Mutational analysis of a minibinder against a BrnT family toxin

The target is a BrnT family toxin from Pseudomonadota, with the sequence: MQFEWDPSKALINMEKHGIDFEDAIYVFAAPTLEFPDTRKDYGETRIIALGILDGRVLVVVYTDRADVRRIISARKANDHEQRTYHAALARRSPPDC

The starting design is a helical minibinder of 86 residues: SLKEFAEVRKEYRKMEYEIYILMKELSKNPKGKKLIEEYEALRRESNRVTFELIKNGKADEATKAKKEFAKKMADIKNKFIEVKAQ

Predicted structure:
């Protein structure tokens, strides 16, 4: 999988949120909780991913085009989002069930 | 280890910020534009390689790879500095 982003947006995101897109891609190496981003018609499908990096839950917005994942924004998850992430992962333990 | 990989990413990030400043300064220079293309290609390859290694549980290999990419990135940074000096 390849990753891409707008360098100007990566800088703005670092200034605003303190999260480097170079780091944010690694949330996708572990389980994520994902939702479509329906806040606006972006002309493309955008996904909101909750994922973990270095023990911290992040919110990463991306769009996929073929084998390229384009990172749009990344920030720390708030307390509610962190609880949502951890609760969702706990429910994904397979019952055998 | 994942801790070592995180530390190497911190040093890599510092160098990328320095390169970004040089890129903005030289974005209209034809030699600068060429170096920007080289930098972007190296960045994409670095991230592709190290992500796949981390995904496959190979943190020590990812650390080694990122250190090697950091050397190549430092070479590109030096080329930007040379173009700026001309």

The site on the target combines a hydrophobic surface, formed by F3, I25, Y26, F28 and A29, with an acidic cluster of D20, E22 and D23. It extends to the target's N terminus, to W5 and to the helix bearing P7 and L11. In the starting design, binder helix 1 directs R9 and R13 toward the acidic cluster and lays Y17 and Y20 against target L11. Binder helix 2 sets F51 on the hydrophobic surface and brings R43 and N47 to target E22.

All complexes described here are models, so both the contacts and the binding outcomes are predicted rather than measured. Every mutation is in the binder, and each mutant is made from, and compared with, the best design so far.

1. K66V, in helix 3, gives a predicted loss in binding. The lysine only grazes target E22 and Y26, and the valine has no lasting partner on the target. Binder R13 also loses its packing against target D20. A positive charge near the acidic cluster may be useful even without close contact. The starting design is retained.

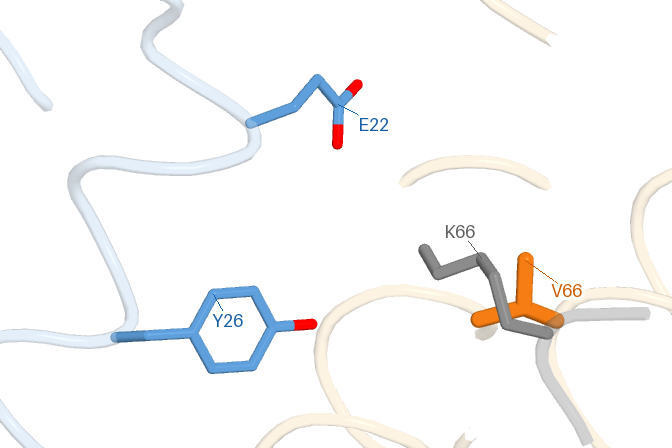
K66V is shown with target E22 and Y26, with the old side chain in gray, the new one in orange and target residues in blue. Only one of the repeated predictions is pictured each time, with dashes for its possible hydrogen bonds; the discussion ignores those that don't recur across predictions.

2. E52I, in helix 2, also leads to a predicted loss. The glutamate accepts a hydrogen bond from the backbone of target M1, whereas isoleucine has no polar group to offer and fails to engage the target. Either the missing bond or the presence of a hydrophobic group beside the target's N terminus could be responsible. The mutation is dropped.

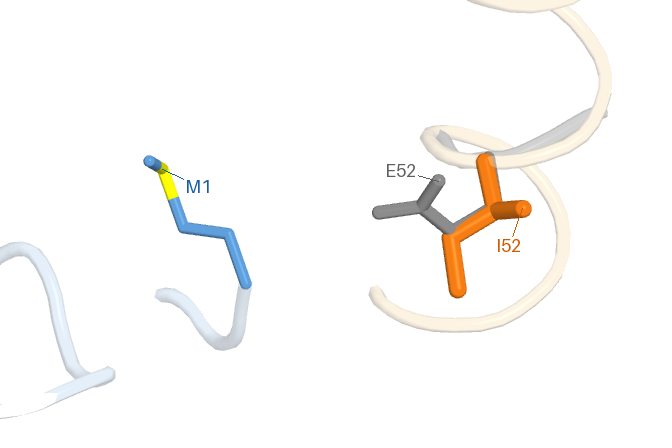
E52I is shown beside target M1.

3. With E52D, predicted binding is essentially unchanged. The shorter aspartate only brushes target M1 and does not form the hydrogen bond, while binder F51 picks up a contact with M1. Taken with E52I, this suggests that acidic or polar character matters more here than the particular bond. The starting design remains the best design so far.

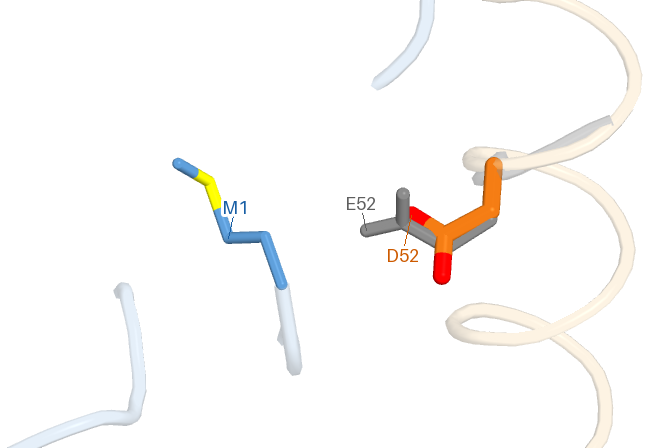
E52D is shown next to target M1.

4. M73K, in helix 3, produces a large predicted gain. The methionine has no regular contact with the target, but the lysine forms a salt bridge with target E22. Helix 1 adjusts as well: binder Y17 gains contact with target M14 and a hydrogen bond to target E15, and binder Y20 bonds to target W5, although binder R13 lets go of target D20. Pairing a long, positive side chain with the acidic cluster is the likeliest source of the gain. M73K is carried forward.

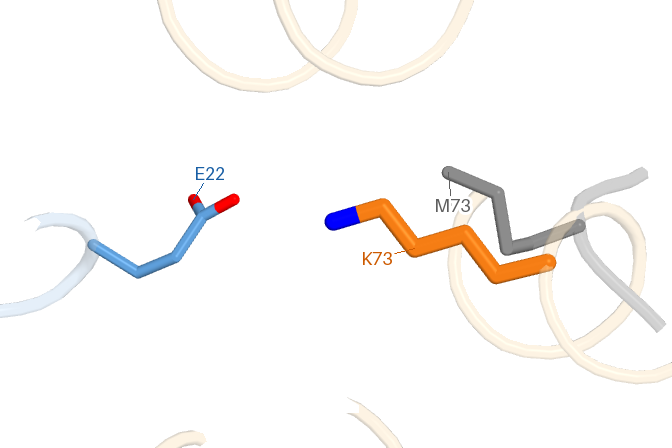
M73K is shown with target E22.

5. Y20I/N47Y, spanning helices 1 and 2, results in a large predicted loss. Binder Y20 hydrogen-bonds to target W5 and rests against P7, A10 and M14, and isoleucine preserves none of this. Nearby, binder I21 and M23 lose contact with target L11 and P7, respectively. The new tyrosine at position 47 keeps the asparagine's hydrogen bond to target E22 and its contact with I25, and also reaches W5. The contacts point to removal of the ring at position 20 as the main cost, but the two mutations are not separated. Neither is kept.

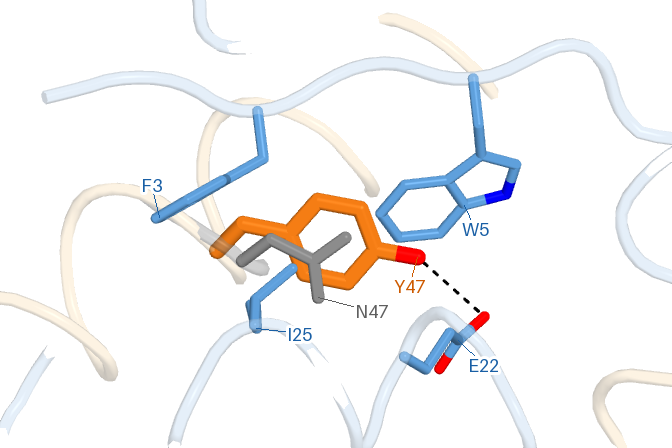
N47Y is shown among target F3, W5, E22 and I25.

6. For R13P/N47R, again in helices 1 and 2, the predicted loss is large. Proline removes the salt bridge from binder R13 to target D23, while the arginine at position 47 forms one with target E22 and lies against W5 and I25. The binder settles in a different position, and its Y17 parts from target L11 and M14. Proline lacks a backbone amide hydrogen and may distort helix 1, although the bulk of the new arginine could also contribute. Both mutations are discarded.

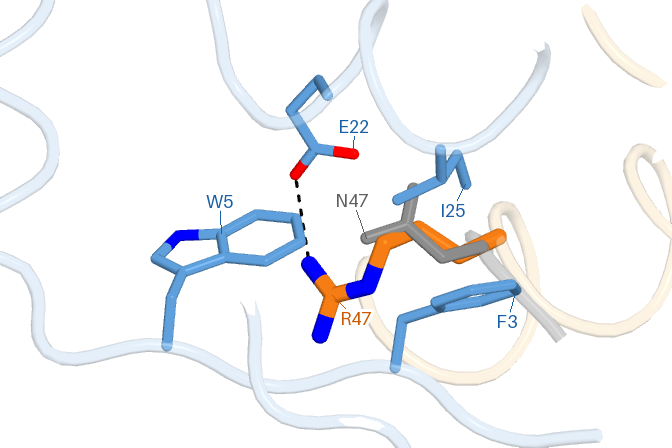
N47R is shown with target F3, W5, E22 and I25.

7. R48N, in helix 2, makes no appreciable difference to predicted binding. Asparagine leans on target Q2 as arginine does, and binder T50 adds packing against target Y26. The contact with Q2 appears to need neither the length nor the charge of arginine. The M73K mutant remains the best design so far.

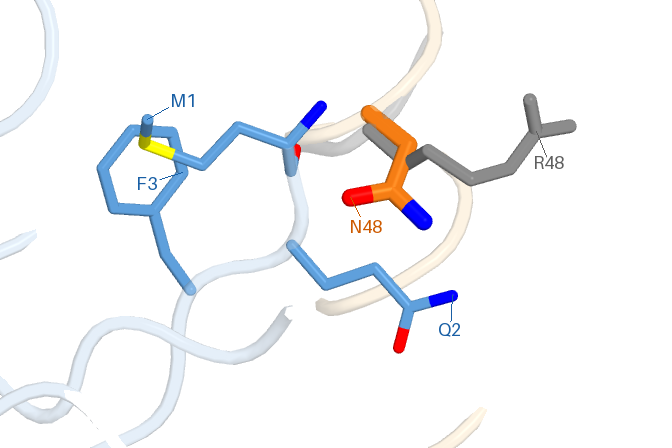
R48N is shown alongside target M1, Q2 and F3.

8. R43W/F51I, both in helix 2, brings a large predicted loss. Binder F51 spans target F3, I25, Y26, F28 and A29, whereas the smaller, branched isoleucine no longer reaches F28. Tryptophan at position 43 retains contact with target W5 and E22, adding a contact with E4 and a hydrogen bond to E22. Although binder R13 recovers its salt bridge with target D20, binder Y17 and Y20 lose their hydrogen bonds. Poorer coverage of the hydrophobic surface and crowding by tryptophan are both plausible causes, and the pair is set aside.

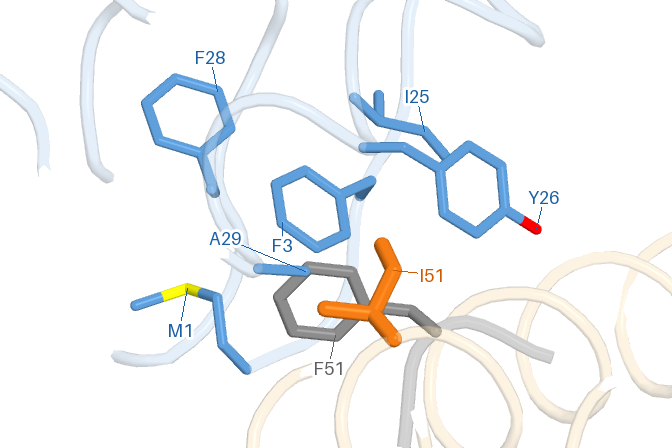
F51I is shown against target M1, F3, I25, Y26, F28 and A29.

9. F5A/R9E, near the start of helix 1, causes a large predicted loss. Both original side chains lie against target Y26, and R9 also forms salt bridges with target D23 and D54. Neither replacement holds on to the target. Alanine is probably too short to cover the tyrosine ring, and glutamate would be repelled by the acids that arginine pairs with, but the share of each mutation is unknown. Binder F5 and R9 stay in place.

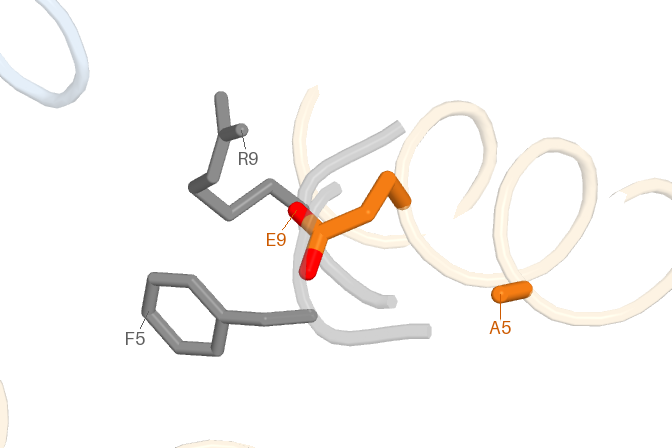
F5A/R9E is shown with the old binder superimposed on the new pose, with no target residue near enough to be drawn.

10. E40K/E52D, in helix 2, leaves predicted binding about where it was. Lysine at position 40 turns a glancing contact with target P7 into a firmer one, and this time the aspartate preserves the hydrogen bond to the backbone of target M1. Binder R43 also gains a hydrogen bond to the backbone of target W5, and binder F51 meets target M1. The added contacts yield no evident benefit, and neither mutation is adopted.

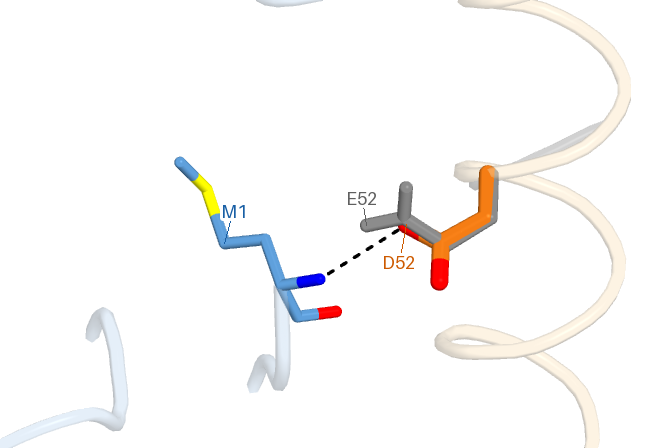
E52D is shown with target M1.

11. R44Q/K73I, in helices 2 and 3, gives a predicted loss. Position 44 only skims target F3 and E4, whether it holds arginine or glutamine. Isoleucine at position 73 abolishes the salt bridge with target E22, and new contacts from binder Y12 and R13 to the acidic cluster do not make up the difference. Given the effect of M73K alone, removal of the lysine is the more likely cause, though R44Q also takes away a positive charge. The pair is not kept.

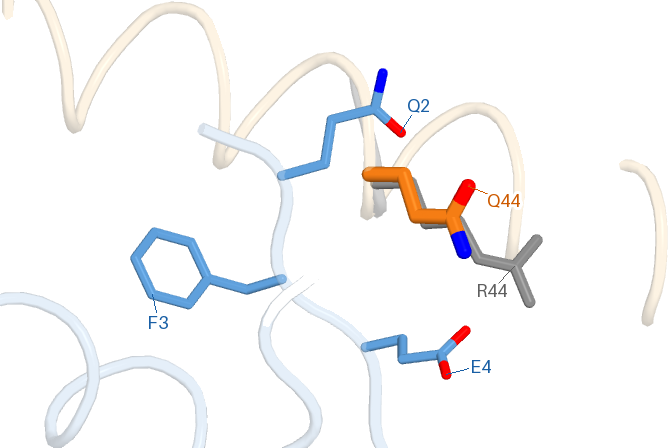
R44Q is shown near target Q2, F3 and E4.

12. Y17E/N47H, in helices 1 and 2, yields neither a predicted gain nor a loss. Glutamate gives up the tyrosine's hydrogen bond to target E15 and most of its contact with L11 and M14. Histidine covers more of the target than asparagine does, meeting W5, E22, I25 and Y26 and bonding to the backbone of E22. Binder Y20 gains a hydrogen bond to target E22, while binder R48 and E52 lose their contacts at the target's N terminus. These changes may offset one another, or each may matter little. The best design so far still carries M73K alone.

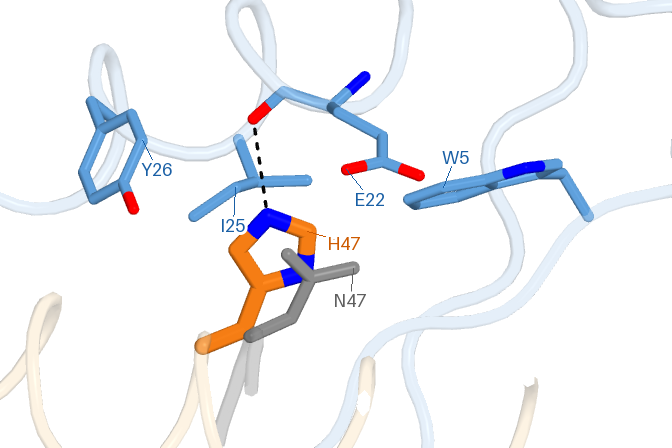
N47H is shown among target W5, E22, I25 and Y26.

13. E16H/R43Q, in helices 1 and 2, delivers a predicted gain. Binder E16 holds a negative charge close to target E22; histidine keeps the contact without that repulsion and adds a hydrogen bond to target D20. Glutamine at position 43 lies against target W5 and E22, as arginine does, and also hydrogen-bonds to E22. Both changes plausibly suit the acidic cluster, so neither can be credited alone. They are carried forward with M73K.

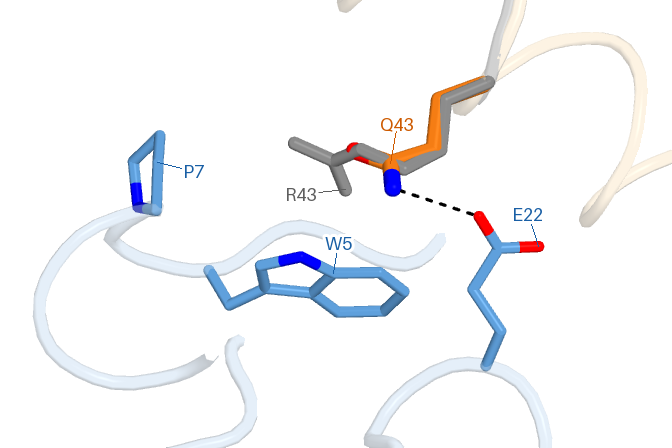
R43Q is shown with target W5, P7 and E22.

14. R48K, in helix 2, is predicted to be neutral. Lysine preserves both the positive charge and the contact with target Q2. Together with R48N, this suggests that the position accepts polar side chains of various lengths. The arginine is retained.

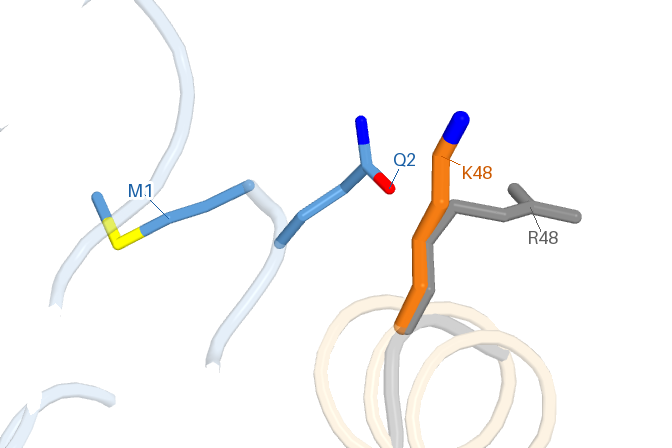
R48K is shown beside target M1 and Q2.

15. After H16K, in helix 1, predicted binding stays level. Lysine replaces the histidine's hydrogen bond to target D20 with salt bridges to both D20 and E22. That these bring no advantage may reflect the cost of desolvating and ordering a flexible, charged side chain, or the fact that binder K73 already pairs with target E22. Histidine stays in the best design so far.

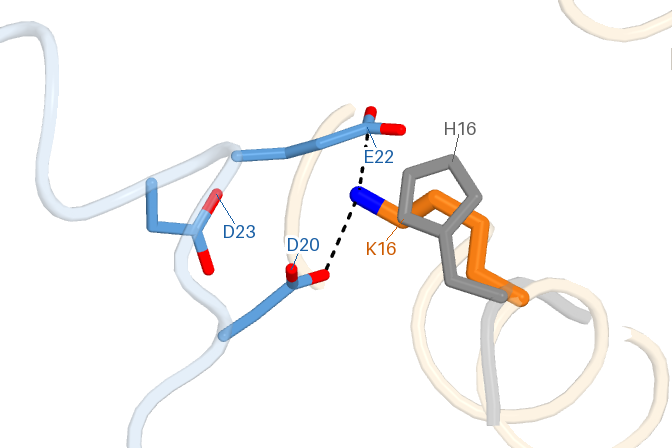
H16K is shown with target D20, E22 and D23.

16. Q43E, in helix 2, has little effect on predicted binding. Glutamate remains against target W5 and forms a hydrogen bond to it, but loses the bond to target E22 and places a negative charge near that residue. Binder N47 meanwhile gains contact with E22. The new interactions may balance the repulsion, so an acid near the cluster is not invariably costly. Glutamine is kept.

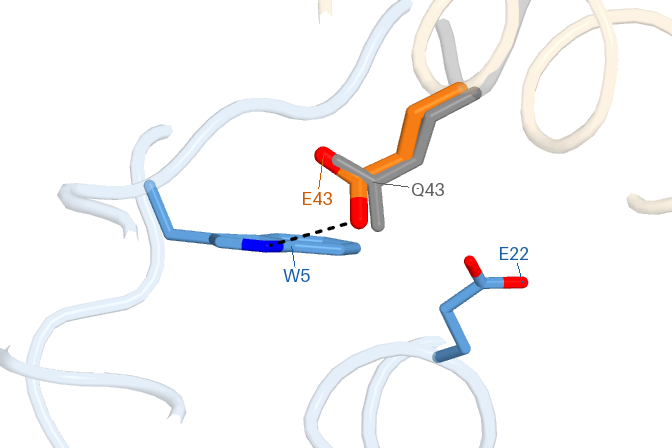
Q43E is shown next to target W5 and E22.

17. Q43K/F51D, both in helix 2, incurs a large predicted loss. Aspartate makes only faint contact with target M1, F3 and Y26, where phenylalanine covers the hydrophobic surface, and binder I54 also comes away from target Y26. Lysine at position 43 stays against target W5 and E22 but lacks the glutamine's hydrogen bond. Since position 43 accommodates arginine, glutamine and glutamate, exchanging an aromatic ring for a charge on a nonpolar surface is probably the larger cost, although F51D is not tested alone. Both mutations are dropped.

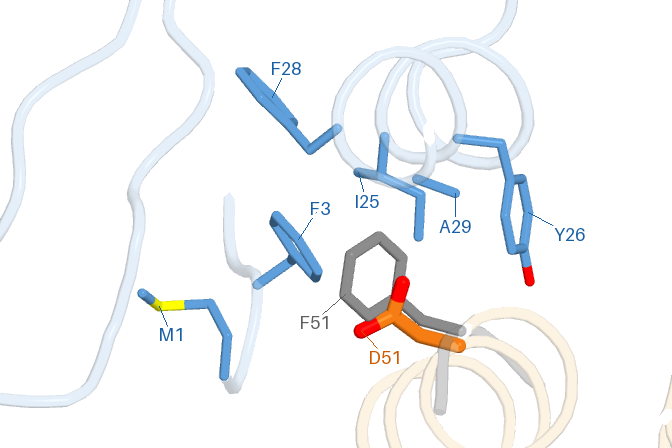
F51D is shown with target M1, F3, I25, Y26, F28 and A29.

18. Y17R, in helix 1, shows no clear predicted gain or loss. Arginine keeps the contact with target M14 but loses those with L11 and E15, including the hydrogen bond, while binder R44 gains contact with target Q2. In agreement with Y17E/N47H, the tyrosine appears replaceable despite its extensive contacts. The mutation is not adopted.

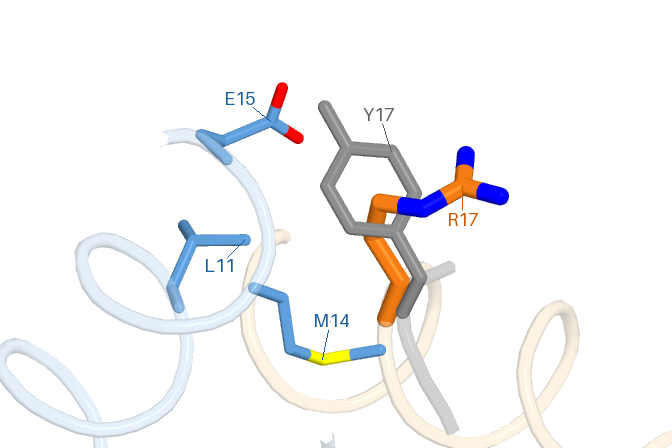
Y17R is shown alongside target L11, M14 and E15.

The best design overall is E16H/R43Q/M73K, which shows a large predicted gain over the starting design and has a confidently modelled interface. Its sequence is: SLKEFAEVRKEYRKMHYEIYILMKELSKNPKGKKLIEEYEALQRESNRVTFELIKNGKADEATKAKKEFAKKKADIKNKFIEVKAQ

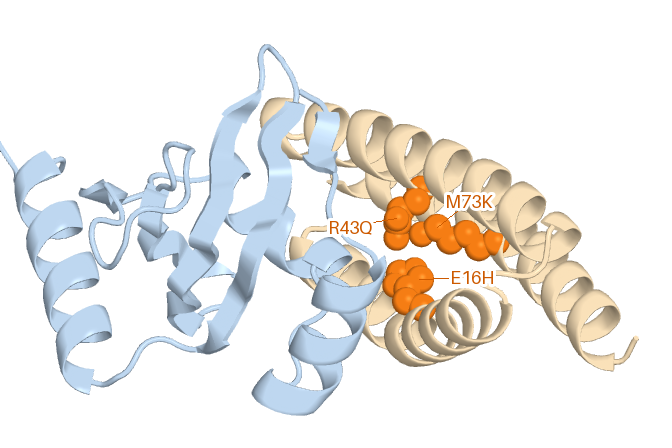
The whole final complex is shown with the target in pale blue, the binder in pale orange and the side chains of E16H/R43Q/M73K as orange spheres.

Taken together, the predictions favor a binder that surrounds the target's acidic residues with positive charges and hydrogen-bond donors. The clearest case is lysine at binder position 73, which pairs with target E22, as binder K66 also does in the final model. Binder R9 and R13 engage target D23, with R9 also reaching D54. Histidine and lysine serve about equally at binder position 16, as do glutamine and glutamate at position 43. Aromatic side chains appear to carry the nonpolar part of the interface: binder F51 on the surface around target I25 and Y26, binder Y20 against target W5, P7 and M14, and binder F5 on target Y26. The evidence for these rings and for the two arginines comes only from double mutants.

The predictions disfavor hydrophobic replacements at binder positions 52, 66 and 73. With the same caution about double mutants, they also disfavor shrinking the rings at positions 5, 20 and 51, placing an acid at position 9 or 51, and introducing proline into helix 1. Binder positions 17 and 48 tolerate the polar replacements tried, and added contacts alone do not ensure a predicted gain. The favored design keeps its aromatic anchors and complements the charge around target E22.